# Antibody Fv variants against AriR

The target is the regulatory protein AriR from *Escherichia coli*.

Target sequence: MLEDTTIHNAITDKALSSYFRSSGNLLEEESAVLGQAVTNLMLSGDNVNNKNIILSLIHSLETTNDILKADVIRKTLEIVLRYTADDM

Starting Fv, numbered sequentially along each chain: VH: EVQLVQSGAEVKKPGESLKISCKGSGYNFTDYFMGWVRQMPGKGLEWMGYIWTLVDYIRYSEKFKVQVTISADKSISTAYLQWSSLKASDTAMYYCARNDMRGGYPRPFDVWGQGTLVTVSS VL: DIVMTQTPLSLSVTPGQPASISCRSSQSLDDLSGSAYLHWYLQKPGQSPQLLIYEGSNRFSGVPDRFSGSGSGTDFTLKISRVEAEDVGVYYCMQTFNAPLTFGQGTKVEIK

Here is the predicted structure of the unmutated complex.
């Protein structure tokens, strides 16, 4: 797993990054899901922008059979969409 | 008013190509998935796949992923379903339907097109 | 793939009588909030499908209150309290829990 500082620095959308960092333990599971998505994008050499994060989360959601993981992924996706919808 | 308007009925021969369209209006096209549903004569509904143009995401049903191509042109709010070589077994009604992304993913198809009848016969 | 099984496949109803259609899924369709990713559609003769009930029990806008949905987990029911002539058509359940999205076989409702 990558360090939290590395993950947050990689996220292009500073408002999104700030929201997750300022949430403390309230979004612990969602931050872990976001961190994995960011890690996967960095390892593949893709831009860590909101659209790529959304795509990564959708792929994770469609491959999980675990209802608890799926719920956390959906909540994370809704947060990222909020910041992406504001850009549009 | 939200509307999905599909291209007109088609009569084709086996081996011919075809591209049918579904134009959305009255909403922000990139906020919704656009799905395609097949209904063979006298049969039920089958999901073929969907496209989400916000992130250029396409998902196919395994049954259809080598048989059709799903695409869109978001500048004109239009989704497409395409065959490179039609077969007689492709004779069916084809519906587009949009899928609301807000609230819970995925959500139900809330608005449907009128359908495009494709008839493939020698 | 999640298999959706409807029963009965055909139903003849005297006007004014109730009707009940069952839909069973091969796995639970519930989320943690208690909502279900199970929806009901009606396809009237010669028309496109139309949404009746979403997320197990919520009536879609404009749908008469004689239609109700219930159930959870793997077992869901659509009820029509008094069948009217305009209710004739094929009813489908559909799940949106996982892709591929899948429909039940359909239940044809007729007036006898």
């Amino acid at each position: 797993m990558l360090e939290d500082t590395t993950i947050h620095n990689a996220i292009t959308d500073k408002a999104l990054s700030s929201y997750f960092r300022s949430s403390g333990n309230l979004l612990e599971e969602e931050s872990a899901v976001l961190g994995q998505a960011v890690t996967n994008l960095m390892l593949s050499g893709d831009n860590v922008n909101n659209k790529n994060i959304i795509l990564s989360l959708i792929h994770s959601l469609e491959t999980t059979n675990d209802i608890l993981k799926a719920d956390v992924i959906r909540k994370t996706l809704e947060i990222v969409l909020r910041y992406t919808a504001d850009d549009m | 008013e939200v509307q999905l308007v599909q291209s007109g009925a088609e009569v084709k021969k086996p081996g011919e190509s075809l591209k049918i369209s579904c134009k959305g209006s009255g909403y922000n096209f990139t906020d919704y998935f656009m799905g395609w549903v097949r209904q063979m004569p006298g049969k039920g509904l089958e999901w073929m796949g969907y496209i989400w143009t916000l992130v250029d995401y396409i998902r196919y049903s395994e049954k259809f992923k080598v048989q059709v191509t799903i695409s869109a042109d978001k500048s004109i709010s239009t989704a497409y379903l395409q065959w490179s070589s039609l077969k007689a077994s492709d004779t069916a009604m084809y519906y587009c339907a949009r899928n609301d992304m807000r609230g819970g993913y995925p959500r139900p198809f809330d608005v449907w097109g009128q359908g495009t009848l494709v008839t493939v016969s020698s | 793939d999640i298999v959706m099984t409807q029963t009965p496949l055909s139903l003849s109803v005297t006007p004014g009588q109730p009707a009940s259609i069952s839909c069973r899924s091969s796995q639970s369709l519930d989320d943690l909030s208690g909502s279900a990713y199970l929806h009901w559609y009606l396809q009237k003769p010669g028309q496109s499908p139309q949404l009746l009930i979403y997320e197990g029990s919520n009536r879609f806008s404009g749908v008469p209150d004689r239609f109700s949905g219930s159930g959870s987990g793997t077992d869901f029911t659509l009820k029509i309290s008094r069948v009217e002539a305009e209710d004739v058509g094929v009813y489908y359940c559909m799940q949106t829990f996982n892709a591929p999205l899948t429909f039940g076989q359909g239940t044809k409702v007729e007036i006898k």

All the structures and outcomes described here are computed predictions, and none has been measured in an experiment.

## Trial 1: VH D31->N with VL D30->V, D31->S and Y37->F

What happens if three aspartates lose their charge, through VH D31->N, VL D30->V and VL D31->S, while VL Y37->F removes a hydroxyl?

Predicted binding is about the same, so the start remains the running best. VL Y37 lies against target R74 and hydrogen-bonds to it, whereas phenylalanine keeps only the packing. VH N31 gains a contact with target M88. Both VL aspartates had only grazed target I67; the valine makes no lasting contact, and the serine brushes target D71 and R74. The hydroxyl may be dispensable, although gains and losses could be cancelling.

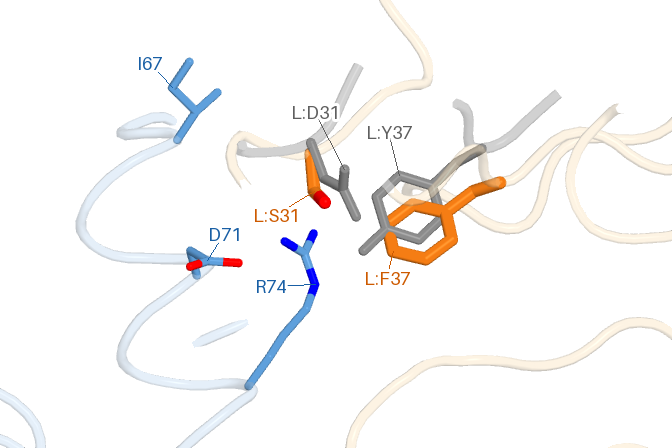
VL Y37->F and D31->S beside target I67, D71 and R74, with old side chains in gray, new ones in orange and target residues in blue. Dashes in these pictures mark polar contacts in a single prediction; the text goes by what most predictions agree on, which may be fewer bonds.

## Trial 2: VL Y37->E

Target R74 is positively charged, so how does VL Y37->E fare next to it?

It ranks lower than the running best. The tyrosine offered both a hydrogen bond and a flat surface for the arginine to rest on. The glutamate variant cannot be placed reliably on the target, so no salt bridge can be assumed. A reasonable inference is that opposite charge does not make up for the missing ring.

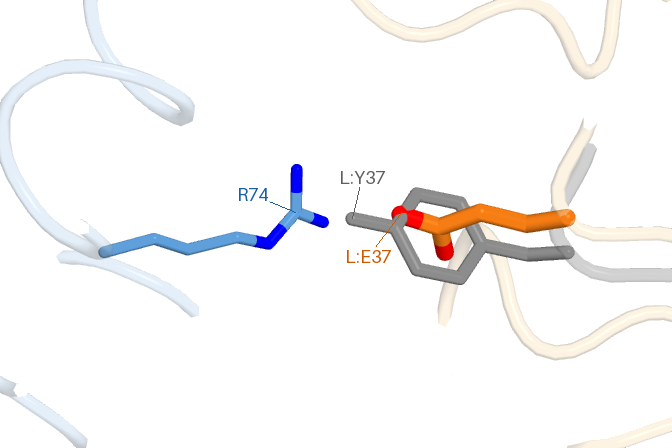
VL Y37->E beside target R74.

## Trial 3: VH Y57->M

Can a flexible hydrophobic side chain stand in for an aromatic one, as in VH Y57->M?

The variant is predicted to bind more weakly than the running best. VH Y57, in CDR-H2, rests against target L55, I58, H59 and E62 and hydrogen-bonds to E62. Methionine is nonpolar enough for such a patch, but it has neither a rigid face nor a hydroxyl. Either loss could matter, and the modelled complex is too uncertain to show what methionine touches.

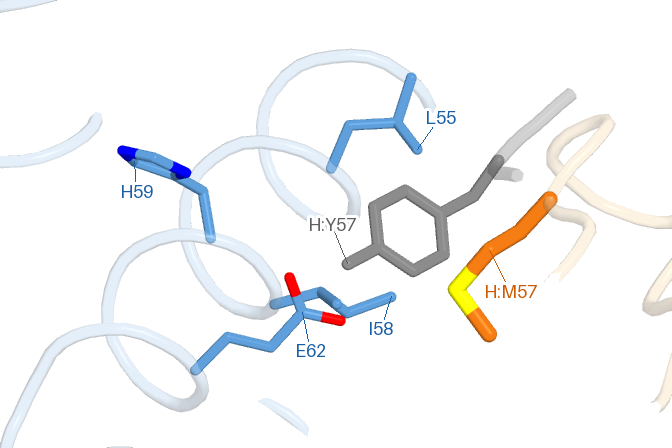
VH Y57->M with target L55, I58, H59 and E62.

## Trial 4: VH Y57->T

What about VH Y57->T, which keeps a hydroxyl on a smaller side chain?

Predicted binding is far weaker than for the running best, and no dependable arrangement of the complex emerges. Threonine is probably too short to cover target L55 and I58 while reaching E62. Taken with the milder loss for methionine, this suggests that length and hydrophobic surface count for more here than simply having a hydroxyl.

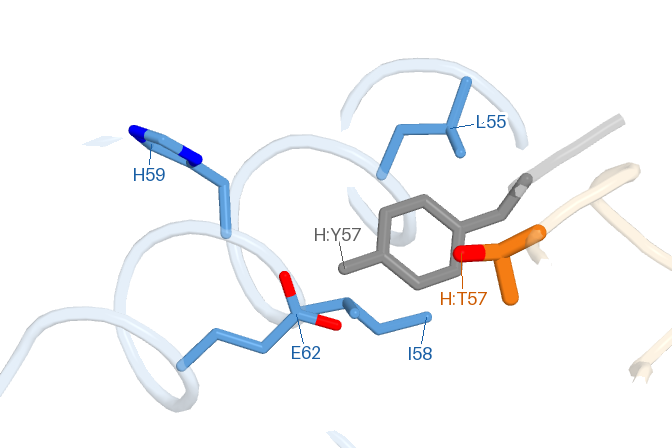
VH Y57->T with target L55, I58, H59 and E62.

## Trial 5: VH M101->V

Does it matter if VH M101->V shortens a hydrophobic side chain in CDR-H3?

The ranking hardly moves, and the running best keeps its methionine. That residue only skims target L77 and L81, and valine has no consistent partner. Elsewhere, VH T30 gains contacts with target D86 and M88, but VH D31 comes near the like charge of D86 and VL Y37 stops packing against target R74. These changes may offset one another.

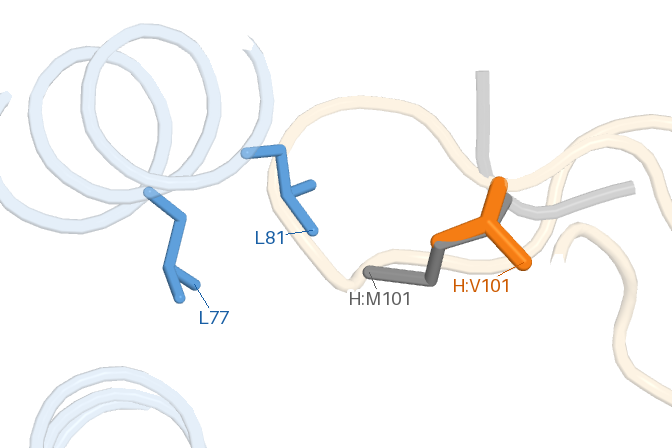
VH M101->V near target L77 and L81.

## Trial 6: VH L54->W

What does extra bulk do in CDR-H2, with VH L54->W?

This design ranks lower than the running best. Leucine makes only glancing contact with target K51 and L81, and the tryptophan variant has no trustworthy placement. Light contact need not mean spare room: the large ring may crowd the area where VH W52 and V55 already meet the target.

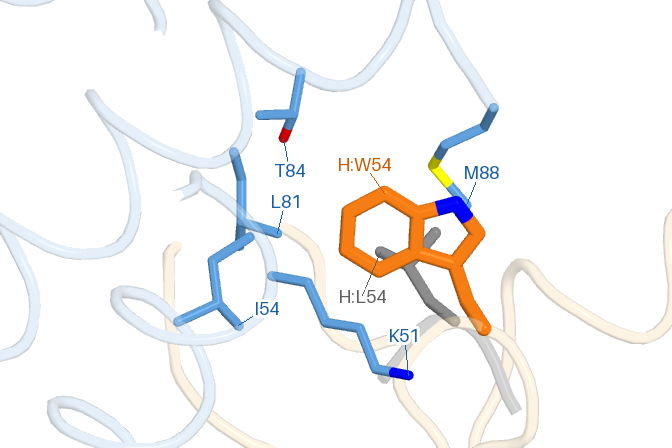
VH L54->W among target K51, I54, L81, T84 and M88.

## Trial 7: VH Y57->W, R59->H and G104->D with VL F97->W

How does the Fv respond to VH Y57->W, R59->H and G104->D together with VL F97->W?

It is predicted to bind far more weakly than the running best, and its new contacts cannot be read with confidence. Beforehand, VH Y57 hydrogen-bonds to target E62 and VH R59 forms a salt bridge with it, which a shorter, mostly neutral histidine is unlikely to preserve. VH G104 sits at the edge of target E78, where an aspartate could be repelled, and VL F97 just reaches target R74. No single mutation can be assigned the blame.

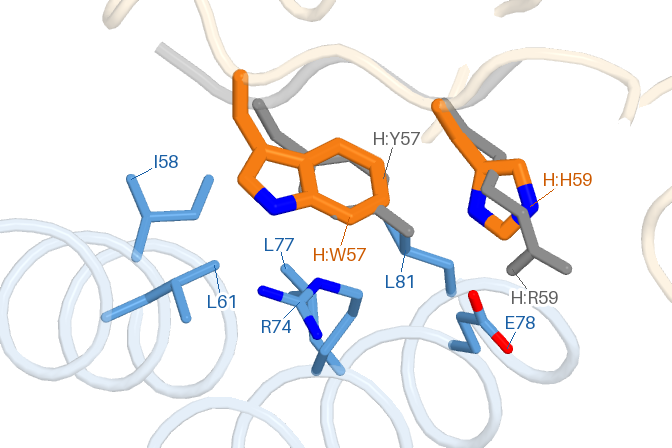
VH Y57->W and R59->H, with the old binder laid onto the new pose, near target I58, L61, R74, L77, E78 and L81.

## Trial 8: VL A99->R

What follows when VL A99->R puts another positive charge near target E62?

The design ranks about level with the running best and is not kept. Alanine scarcely reaches E62, while arginine packs against it and forms a salt bridge. However, the Fv shifts: VH N28 and T30 gain hydrogen bonds to target D86, while VH Y57 loses its packing against target L55, and VL Y37 against target R74. The new interactions seem to come at the price of old ones.

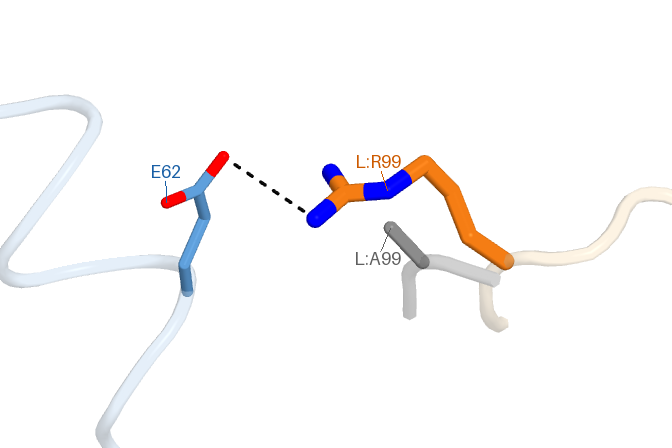
VL A99->R beside target E62.

## Trial 9: VL Y37->D

How does the shorter acid behave next to target R74, in VL Y37->D?

It ranks far lower than the running best, a larger drop than with glutamate. The ring and hydroxyl that engaged R74 are gone, and the modelled binding geometry is unreliable. Phenylalanine was tolerated among other mutations while both acids lose ground, so this position appears to favor an aromatic surface.

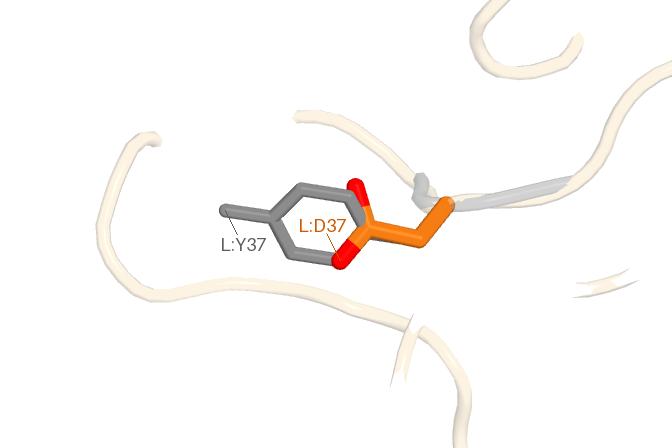
VL Y37->D, with the old binder laid onto the new pose and no target residue near enough to draw.

## Trial 10: VL S33->D

And if an aspartate goes elsewhere in the same loop, with VL S33->D?

Predicted binding is slightly stronger, and this becomes the running best. Neither serine nor aspartate holds a contact with the target. The gains appear in CDR-H3, where VH G104 makes a backbone hydrogen bond to target R74 and VH Y105 settles against target E78. The effect may be indirect, but the contacts do not show how it arises.

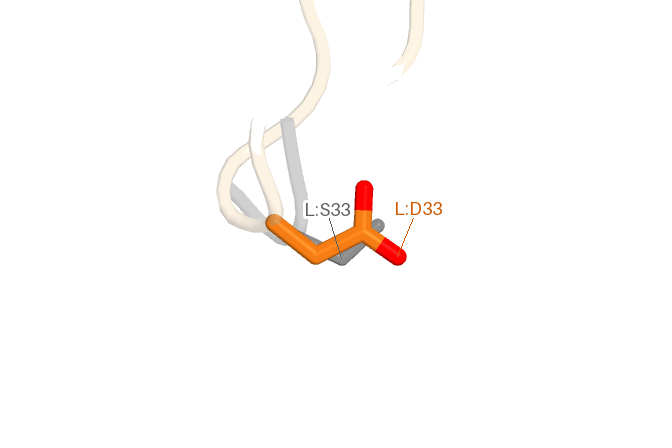
VL S33->D, with no target residue near enough to draw.

## Trial 11: VH D31->N

With VL D33 in place, what does VH D31->N do alone?

Predicted binding is essentially unchanged, so the running best stands. Aspartate had no regular partner, whereas asparagine hydrogen-bonds to target D86. VH D56 also gains a salt bridge with target K51, but the CDR-H3 contacts acquired in the previous trial disappear. This looks like an exchange of contacts with no net benefit.

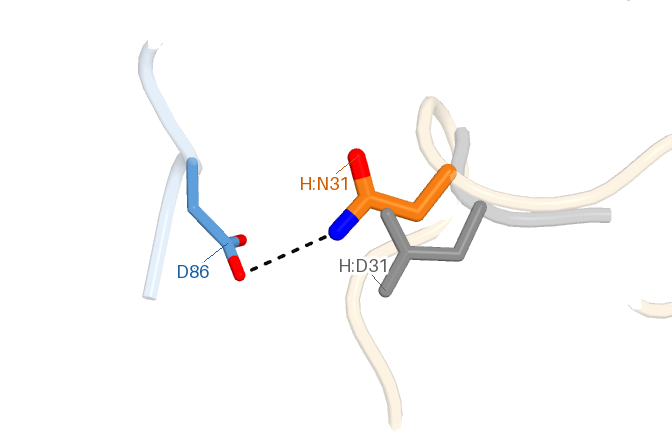
VH D31->N beside target D86.

## Trial 12: VH D31->N, G103->T, P106->V and R107->Q

What if VH D31->N comes with the CDR-H3 mutations G103->T, P106->V and R107->Q?

The combination ranks higher, and all four mutations pass into the new running best. Direct contacts explain little. VH N31 brushes target A85 and M88, and VH T103, like the glycine before it, grazes target R74 and E78. VH V106 lacks the proline's faint contact with R74, and VH position 107 has no steady partner before or after.

Elsewhere, VH K74 no longer sits near the like charge of target K51, and VH Y105 loses its packing against target E78. Replacing a glycine and a proline could alter the loop's preferred shape, but the credit belongs to the group.

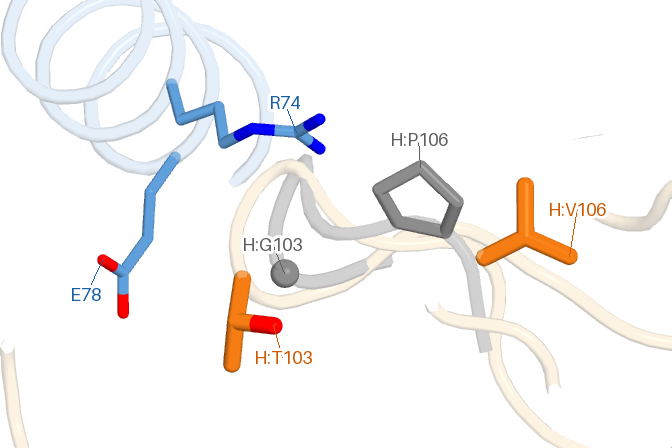
VH G103->T and P106->V near target R74 and E78.

## Trial 13: VH D100->I

What comes of exchanging a charge for a branched hydrocarbon, with VH D100->I?

The variant is predicted to bind far more tightly and becomes the running best. Aspartate made no sustained contact with the target, while isoleucine packs against target M88. This mutation comes alone, so the gain is its own. It plausibly gives the methionine a nonpolar partner and also avoids the cost of shielding a charge from water.

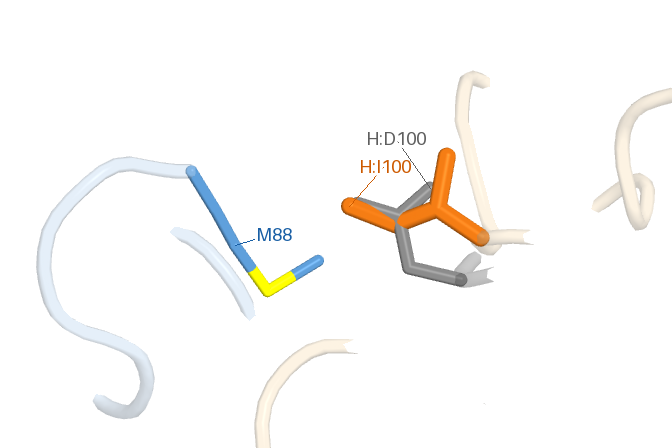
VH D100->I beside target M88.

## Trial 14: VL N98->Q

Does lengthening an amide side chain by one carbon, with VL N98->Q, make a difference?

The ranking stays about where it was, and the mutation is not carried forward. Asparagine only grazes target R74, and glutamine finds no stable contact. VH N28 picks up packing against target D87, with no evident benefit.

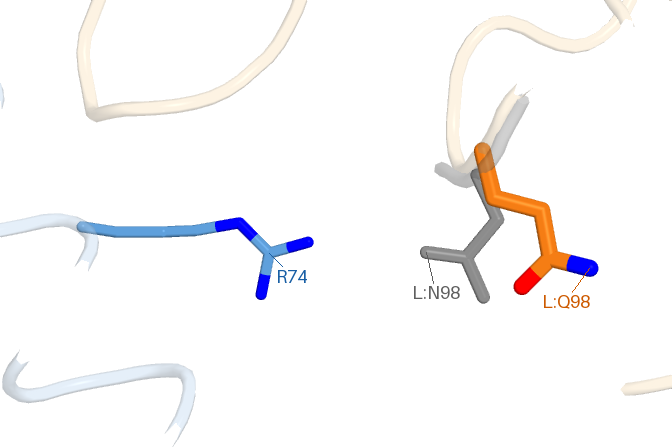
VL N98->Q near target R74.

## The overall best and what the predictions favor

The design from trial 13 is the overall best. It carries VL S33->D with VH D31->N, D100->I, G103->T, P106->V and R107->Q. It ranks far higher than the start, and its interface is predicted with confidence.

Its sequence: VH: EVQLVQSGAEVKKPGESLKISCKGSGYNFTNYFMGWVRQMPGKGLEWMGYIWTLVDYIRYSEKFKVQVTISADKSISTAYLQWSSLKASDTAMYYCARNIMRTGYVQPFDVWGQGTLVTVSS VL: DIVMTQTPLSLSVTPGQPASISCRSSQSLDDLDGSAYLHWYLQKPGQSPQLLIYEGSNRFSGVPDRFSGSGSGTDFTLKISRVEAEDVGVYYCMQTFNAPLTFGQGTKVEIK

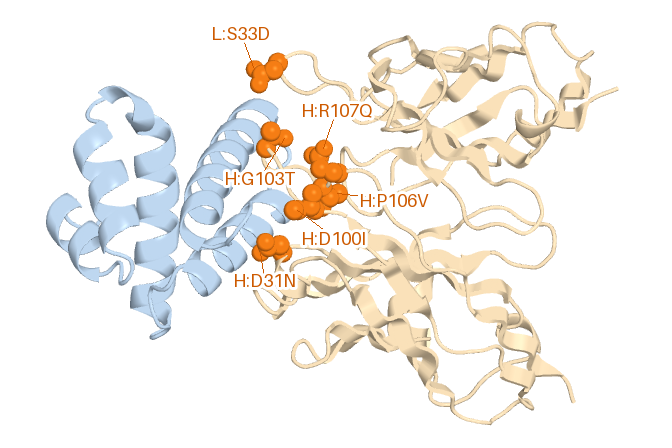
The whole final complex, with the target in pale blue, the binder in pale orange and side chains that differ from the start as orange spheres.

The predictions favor a binder that covers AriR's hydrophobic helical surface and pairs with the charges around it. VH W52, V55 and Y57 together cover target I54, L55, I58 and L81. Target E62 takes a hydrogen bond from VH Y57 and a salt bridge from VH R59, while target K51 pairs with the acidic VH D56.

The clearest single gain comes from a hydrophobic side chain at VH position 100, against target M88, which VH N31 and R102 also contact. VH M101 lies against target L77 and L81, VH G104 and Y105 hydrogen-bond to target R74, and VL L32 meets target I67 and D71. An aromatic residue at VL position 37 is favored over an acid in the starting design, although it is not among the final design's main contacts.

The predictions argue against acids at VL position 37, smaller replacements for VH Y57 and tryptophan at VH position 54. They also give little reward for a new salt bridge or hydrogen bond when existing contacts are lost along the way.